# Fitting a minibinder to a protein adenylyltransferase

The binder covers a varied surface of its target, a protein adenylyltransferase: a helix bearing aliphatic side chains, strands and loops with acidic groups, and a helical stretch rich in aromatic rings. All structures and outcomes here are computed predictions, untested by experiment.

Target sequence: MSLRADLLEKREEILAIAARHGARRVRVFGSVARGEETRSSDLDLLVEFEPGRSLLDQIALAQDLKDLLGREVDVVTEKGLHWYVKERVCREAVPL

Starting minibinder, 91 residues: SRNRRLVIGLGEDMDEEDAETIRRLARAATEDQARALAALVVYAHRRYRYWARRLGETERYRRALRTLRRVEAFFRERLGDEAFEEVRRAA

Predicted starting complex, target first:
């Protein structure tokens, strides 16, 4: 199953897992957002966390999504983006 | 993945307050959590070096690299040499 098809099929479960870790406003960026993904592509998610959440919540979210999807998932926040790419990533990001 | 190179803006902005936050989290963490935090630090260190080569070294990059080295040393102590090297190889 393609990564895009997985995302469509599992969207509600992905959002439920994200909510458990205090993540809101889940967006996709990177190769999937650009339509350039391959079978081996990682899933790149731009996420906003509730106040009081830590890097441990971010790590746990990425691990739980990796377990669900069977592929690497990068979970980042806007603060966590390198300044050189922040504008581009925020522009290309699309809601899950 | 390619986007891991983009993912933690700990580059020029990383400071001792950020480092202390990471160390505090690691002290309270399980072994698996501490390994995951260490992987993020190793990854961030590689990102800083990558961007320093491409965009030029600034005092901010040099400061952030010094801070990241200190945090890596902390994780080597926290996890032990063997476990830390496993993290480095996998990161």
């Amino acid at each position: 199953m393609s990564l895009r098809a997985d995302l469509l099929e599992k969207r509600e479960e992905i959002l439920a897992i994200a909510a458990r870790h205090g993540a809101r406003r889940v967006r996709v960026f990177g190769s999937v957002a650009r339509g350039e993904e391959t079978r081996s592509s990682d899933l790149d998610l731009l996420v906003e966390f509730e106040p009081g959440r830590s890097l441990l919540d971010q790590i746990a979210l990425a691990q739980d999504l990796k377990d669900l999807l069977g592929r690497e998932v990068d979970v980042v926040t806007e603060k966590g983006l390198h300044w050189y790419v922040k504008e581009r990533v925020c522009r290309e990001a699309v809601p899950l | 993945s390619r986007n891991r190179r983009l993912v933690i803006g700990l580059g020029e902005d990383m400071d001792e307050e950020d480092a202390e936050t990471i160390r505090r989290l690691a002290r309270a963490a399980t072994e698996d959590q501490a390994r995951a935090l260490a992987a993020l630090v190793v990854y961030a260190h590689r990102r800083y070096r990558y961007w320093a080569r491409r965009l030029g070294e600034t005092e901010r990059y040099r400061r952030a690299l010094r801070t990241l080295r200190r945090v890596e040393a902390f994780f080597r102590e926290r996890l032990g040499d063997e476990a830390f090297e496993e993290v480095r190889r996998a990161a």

Each design mutates the baseline, the best binder so far, and is compared with it. Residues belong to the binder unless marked as the target's.

## The outer helices and first loop

Q: Arg2 has no lasting target contact, while Tyr61 in helix 4 hydrogen-bonds to target His82. Would binding be better or worse after Arg2Gln+Tyr61Arg?

A: Worse, by prediction. No reliable bound arrangement emerges. Losing the tyrosine's hydrogen bond may matter, but the two mutations cannot be separated.

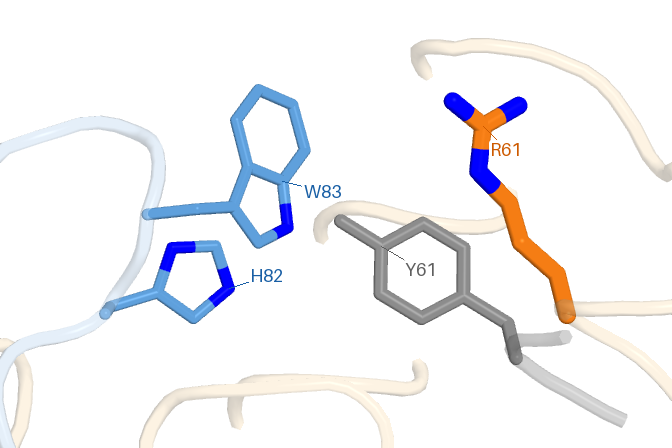
Tyr61Arg beside target His82 and Trp83, with the old side chain gray, the new one orange and target residues blue. In every panel, a dashed line is a polar contact in that particular model; the text goes by what most predictions agree on, which may be fewer bonds.

Q: In the first loop, Val7 grazes target Val76 and Gly80, and Ile8 grazes that same glycine. Is Val7Ile+Ile8Tyr likely to reinforce the interaction?

A: Yes, it is predicted to, and this becomes the baseline. Tyr8 packs against target Val76, Ile7 makes only light contacts, and Leu40 shifts from target Ile59 to target Leu55. The broad ring may cover the target's strand better, though either mutation could contribute.

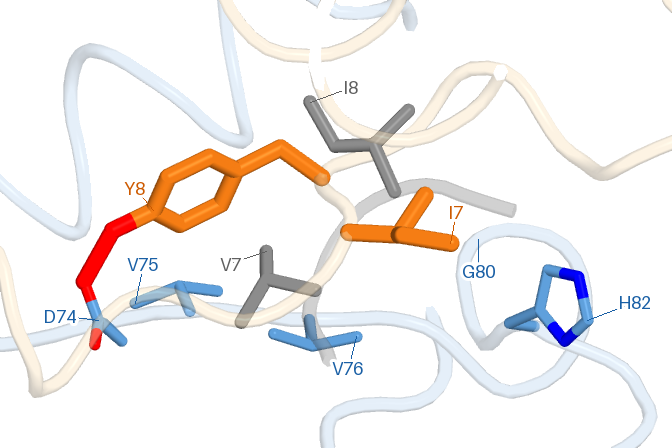
Val7Ile+Ile8Tyr with target Asp74, Val75, Val76, Gly80 and His82.

## The aliphatic helix and acidic patch

Q: Leu37 in helix 3 nestles among target Leu55, Leu56 and Ile59. Should I be worried or hopeful about Leu37Pro?

A: Worried: predicted binding is far worse. The binder finds no convincing placement. Proline lacks both leucine's reach and the backbone NH that a helix uses, so it probably spoils the fit and the helix together.

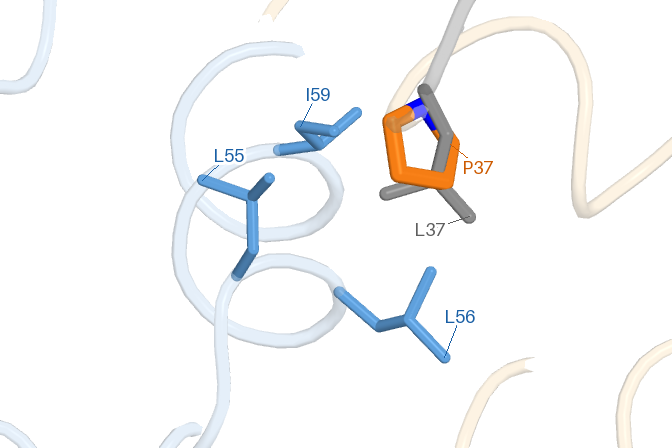
Leu37Pro facing target Leu55, Leu56 and Ile59.

Q: Arg4 in helix 1 forms salt bridges with target Asp42, Glu72 and Asp74, and loop residue Gly11 brushes target Lys79 and Gly80. Is Arg4Lys+Gly11Gln an upgrade or a downgrade?

A: A predicted downgrade. Lys4 packs and pairs with target Asp74 alone, and Gln11 has no stable partner. Lysine keeps the charge but may bridge the acids less well than arginine's broad tip. Losing glycine's flexibility could also count.

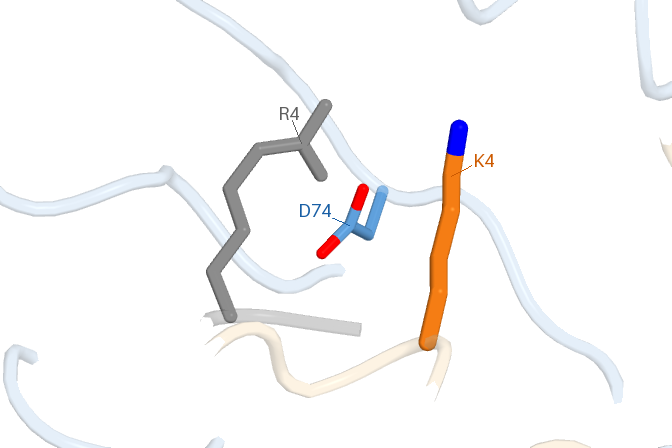
Arg4Lys near target Asp74, with the old binder overlaid on the new pose.

Q: Leu40 in helix 3 rests on target Leu55. How does Leu40Met fare against the baseline?

A: About equally in the prediction, so leucine stays. Met40 reaches both target Leu55 and Ile59. A flexible hydrophobic chain of similar size seems to do the same job.

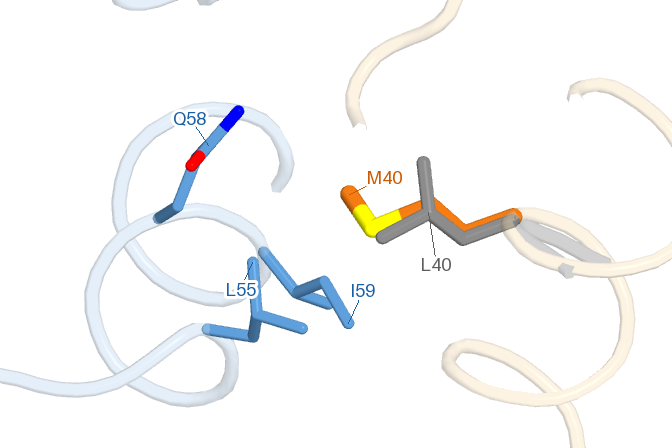
Leu40Met with target Leu55, Gln58 and Ile59.

Q: Does Leu37Phe, replacing the leucine that sits against target Leu55, Leu56 and Ile59, reduce affinity?

A: Yes, predicted affinity falls sharply. The complex cannot be modelled reliably. Phenylalanine is hydrophobic too, but larger and flat, which suggests that shape matters at this spot.

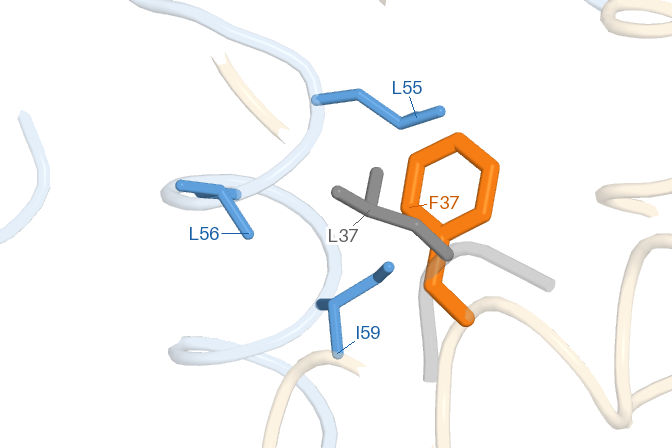
Leu37Phe beside target Leu55, Leu56 and Ile59.

Q: Leu25 in helix 2 lies against target Ser54 and Leu56, and Gln33 in helix 3 also meets target Leu56. Would Leu25Val+Gln33Asp bind better or worse?

A: Far worse, as computed, with no dependable pose. Both replacements are shorter and less favorable in helices, and aspartate brings charge to a nonpolar contact. Either could loosen the hold around target Leu56.

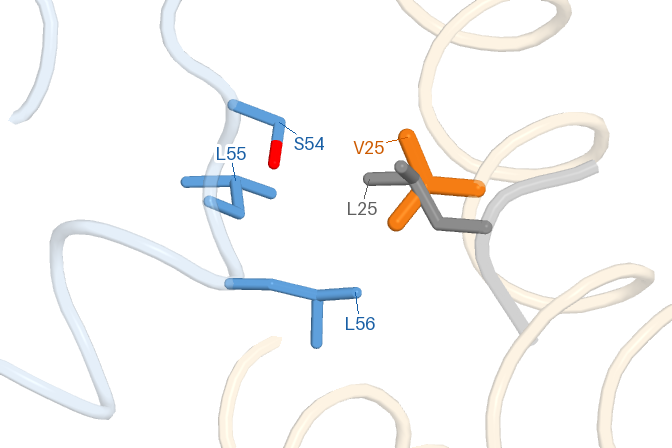
Leu25Val with target Ser54, Leu55 and Leu56.

## The aromatic stretch and the loop beside it

Q: Loop residue Leu10 skims target Leu55 and Gly80, while Trp51 in helix 3 presses against target His82, Tyr84 and Val85. Is Leu10Ala+Trp51His likely to reinforce the interaction?

A: No, it is predicted to undermine it severely. The binder's position becomes uncertain. Histidine probably cannot cover what tryptophan's double ring does, and alanine removes further nonpolar surface.

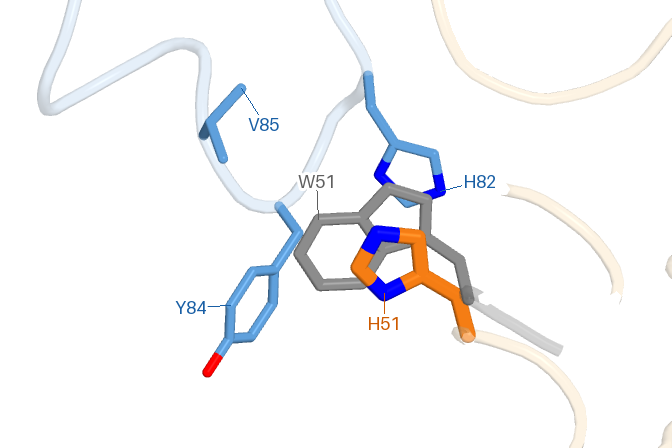
Trp51His with target His82, Tyr84 and Val85.

Q: Gly9 in the loop lightly touches target Leu55, Gln58 and Gly80, and Trp51 covers the aromatic stretch. Is Gly9Gln+Trp51Leu cause for concern or optimism?

A: Concern: binding is expected to worsen greatly. No trustworthy complex results. Glutamine may crowd the loop, and leucine lacks tryptophan's flat face, but their shares of the loss are unknown.

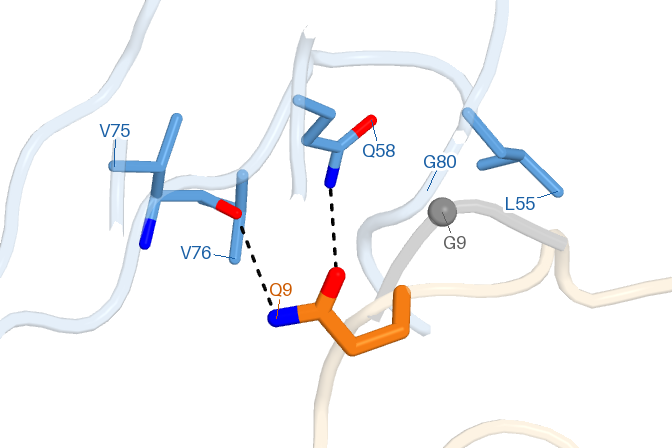
Gly9Gln among target Leu55, Gln58, Val75, Val76 and Gly80.

Q: Ile7 brushes target Val76, Gly80 and Leu81, and Tyr8 lies on target Val76. Is Ile7Ser+Tyr8Leu an upgrade or a downgrade?

A: A downgrade in predicted binding. Ser7 hydrogen-bonds to target Gln58 and Asp74 and meets target Val76, but Leu8 holds no contact. Arg4 loses its salt bridge to target Asp74, and Leu40 trades target Leu55 for target Ile59. The new hydrogen bonds apparently do not offset the losses.

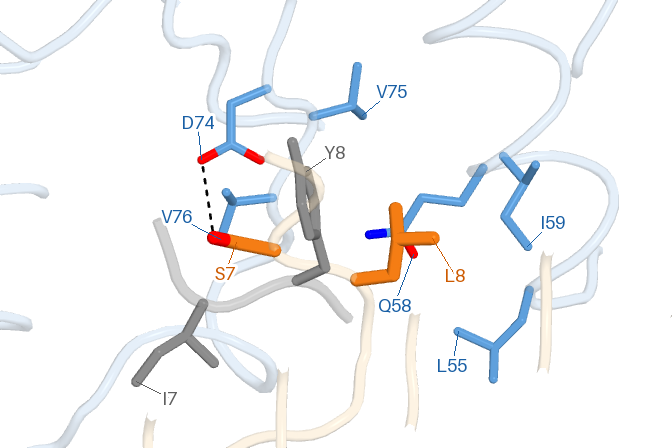
Ile7Ser+Tyr8Leu near target Gln58, Asp74 and Val76, with the old binder overlaid on the new pose.

Q: How does Ile7Tyr fare, changing only the residue that grazes target Val76, Gly80 and Leu81?

A: About equally, by prediction, so isoleucine stays. Tyr7 skims target Phe29, Leu81, His82 and Val85. Its contacts remain light, which may be why the extra bulk matters little.

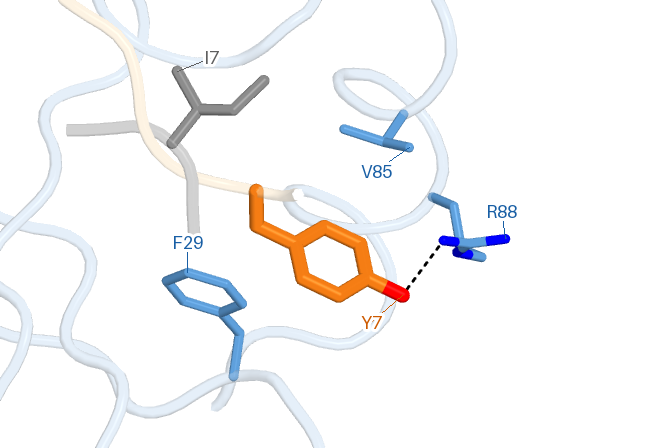
Ile7Tyr near target Phe29, Val85 and Arg88, with the old binder overlaid on the new pose.

## The middle helices and their neighbors

Q: Leu37 meets target Leu55, Leu56 and Ile59, while Trp51 meets target His82, Tyr84 and Val85. Does Leu37Val+Trp51Gln reduce affinity?

A: Yes, computed affinity drops steeply, and no clear binding mode remains. Valine is shorter than leucine, and glutamine is polar and ringless, so helix 3 may lose its fit at either patch or both.

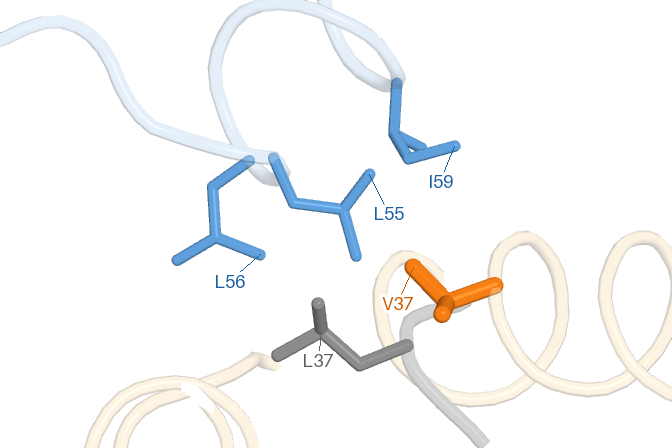
Leu37Val facing target Leu55, Leu56 and Ile59.

Q: Asp18 in helix 2 forms a salt bridge with target Lys79. Would binding be better or worse after Asp18Glu?

A: Neither: it is predicted to be similar, and aspartate stays. Glu18 has no persistent contact, which suggests that this salt bridge contributes little.

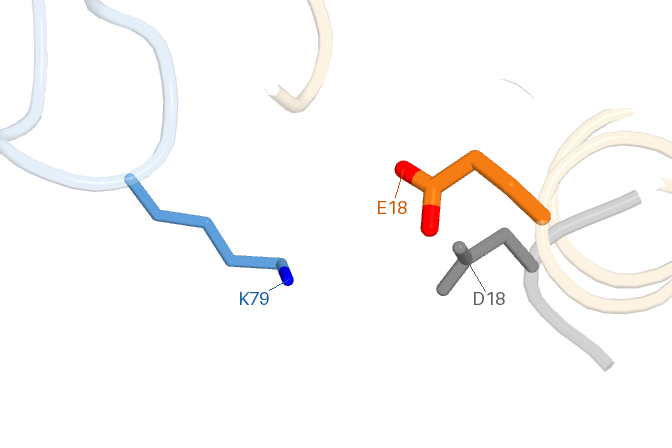
Asp18Glu beside target Lys79.

Q: Gly9 sits just within reach of target Leu55, Gln58 and Gly80. Is Gly9Ser likely to reinforce the interaction?

A: No, it is expected to weaken it. Ser9 makes a backbone hydrogen bond with target Gly80, and Arg4 gains packing against target Asp74. However, Trp51 loses target Val85, and Leu40 moves from target Leu55 to target Ile59. Even a small side chain here may shift how the binder sits.

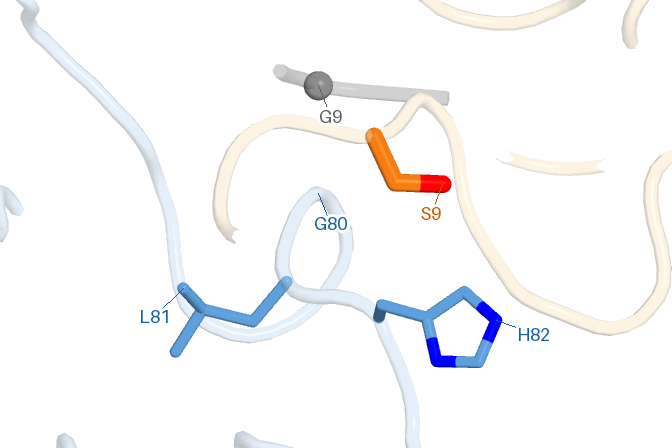
Gly9Ser near target Gly80, Leu81 and His82, with the old binder overlaid on the new pose.

Q: Ala36 in helix 3 rests against target Ile59. Should I fear or welcome Ala36Val?

A: Fear it: predicted binding is much worse. The binder has no well-defined position. Valine's branched side chain probably needs more room than this contact allows, and it suits a helix less well.

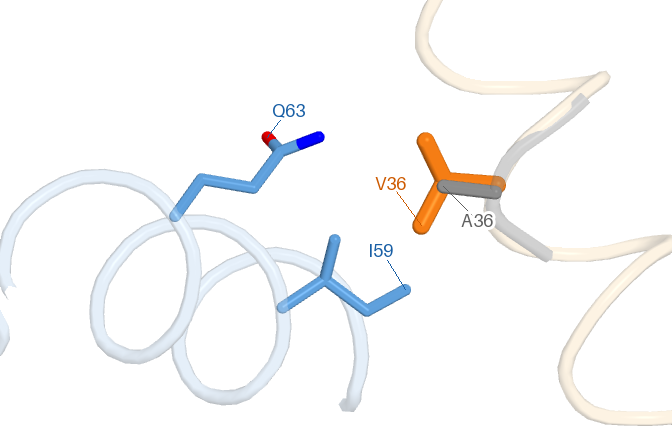
Ala36Val with target Ile59 and Gln63.

Q: Arg47 in helix 3 has no consistent target contact. Is Arg47Ser an upgrade or a downgrade?

A: A predicted upgrade, carried forward as the baseline. Ser47 has no lasting partner either, so the contacts do not explain the gain.

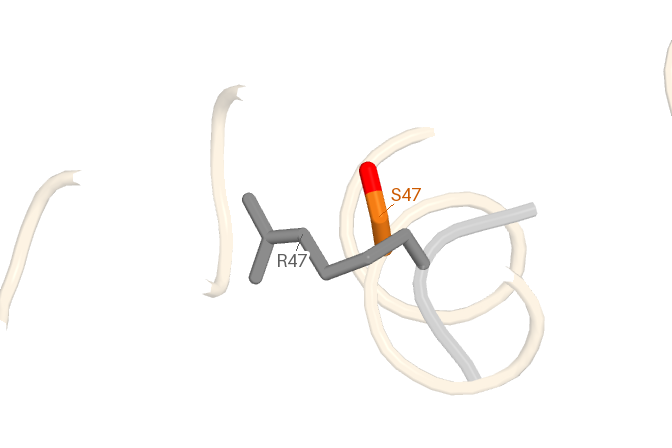
Arg47Ser, with no target residue close enough to draw.

## Along the strands and aromatic stretch

Q: Tyr8 now hydrogen-bonds to target Asp74 and packs against it and target Val76. The binder's own Leu55, in helix 3, lies on target Trp83 and Tyr84. How does Tyr8Thr+Leu55Asn fare?

A: Worse, by prediction. Thr8 hydrogen-bonds to the backbone of target Gly80 instead, and Asn55 only grazes target His82, Trp83 and Tyr84. Both mutations give up packing, a plausible cause of the decline.

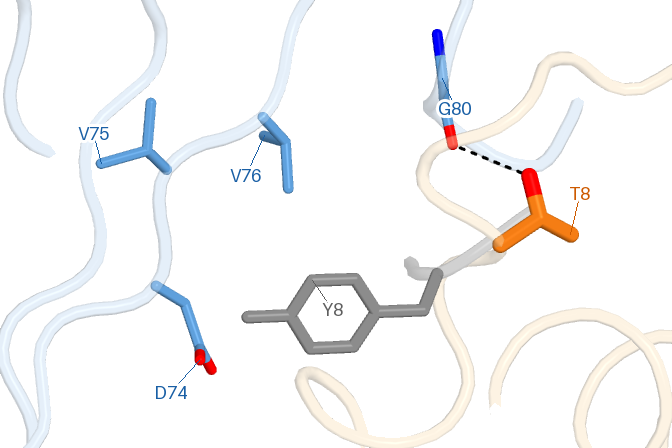
Tyr8Thr with target Asp74, Val75, Val76 and Gly80.

Q: Leu6 in helix 1 brushes target His82 and Val85, and Thr21 in helix 2 has no regular target contact. Does Leu6Glu+Thr21Arg reduce affinity?

A: No, predicted affinity rises greatly, and both mutations are kept. Glu6 has the same light contacts, and Arg21 has no stable ones. Elsewhere, Ser1 gains packing and a hydrogen bond with target Asp42, and Arg4 packs against target Glu72. Meanwhile Ile7, Asp18 and Leu55 lose their respective contacts with target Leu81, Lys79 and Trp83. The binder may settle toward the acidic patch, but neither mutation's own contacts explain the gain.

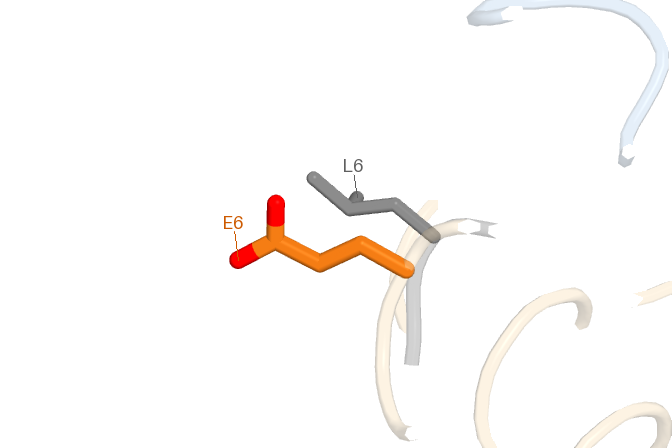
Leu6Glu, with no target residue close enough to draw.

## The whole interface

The best design carries Leu6Glu+Val7Ile+Ile8Tyr+Thr21Arg+Arg47Ser. It is predicted to bind far better than the start, with a confidently modelled interface.

Final sequence: SRNRREIYGLGEDMDEEDAERIRRLARAATEDQARALAALVVYAHRSYRYWARRLGETERYRRALRTLRRVEAFFRERLGDEAFEEVRRAA

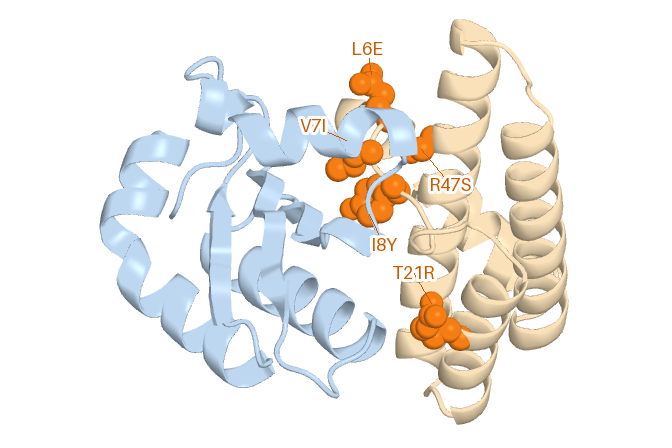
The final complex, with the target pale blue, the binder pale orange and side chains that differ from the start as orange spheres.

Against the target's Leu55, Leu56 and Ile59, the predictions favor closely fitted nonpolar side chains: leucine at binder position 37, alanine at 36, and leucine or methionine at 40. Leu25 and Gln33, tested only together, complete this patch.

At the target's aromatic stretch, they favor keeping the large side chains of binder Trp51, Leu55 and Tyr61, although each is changed only alongside another mutation. At the acidic patch and strands, they favor Arg4 for its salt bridges and Tyr8 for packing and hydrogen bonding, again on paired evidence. The loop does best with glycine at 9 and accepts isoleucine or tyrosine at 7. Ser47 and the Glu6 and Arg21 pair are favored despite little direct contact.

The predictions argue against proline or a bulky ring at 37, added bulk at 36 or 9, and giving up established packing for smaller polar side chains, even when these make new hydrogen bonds.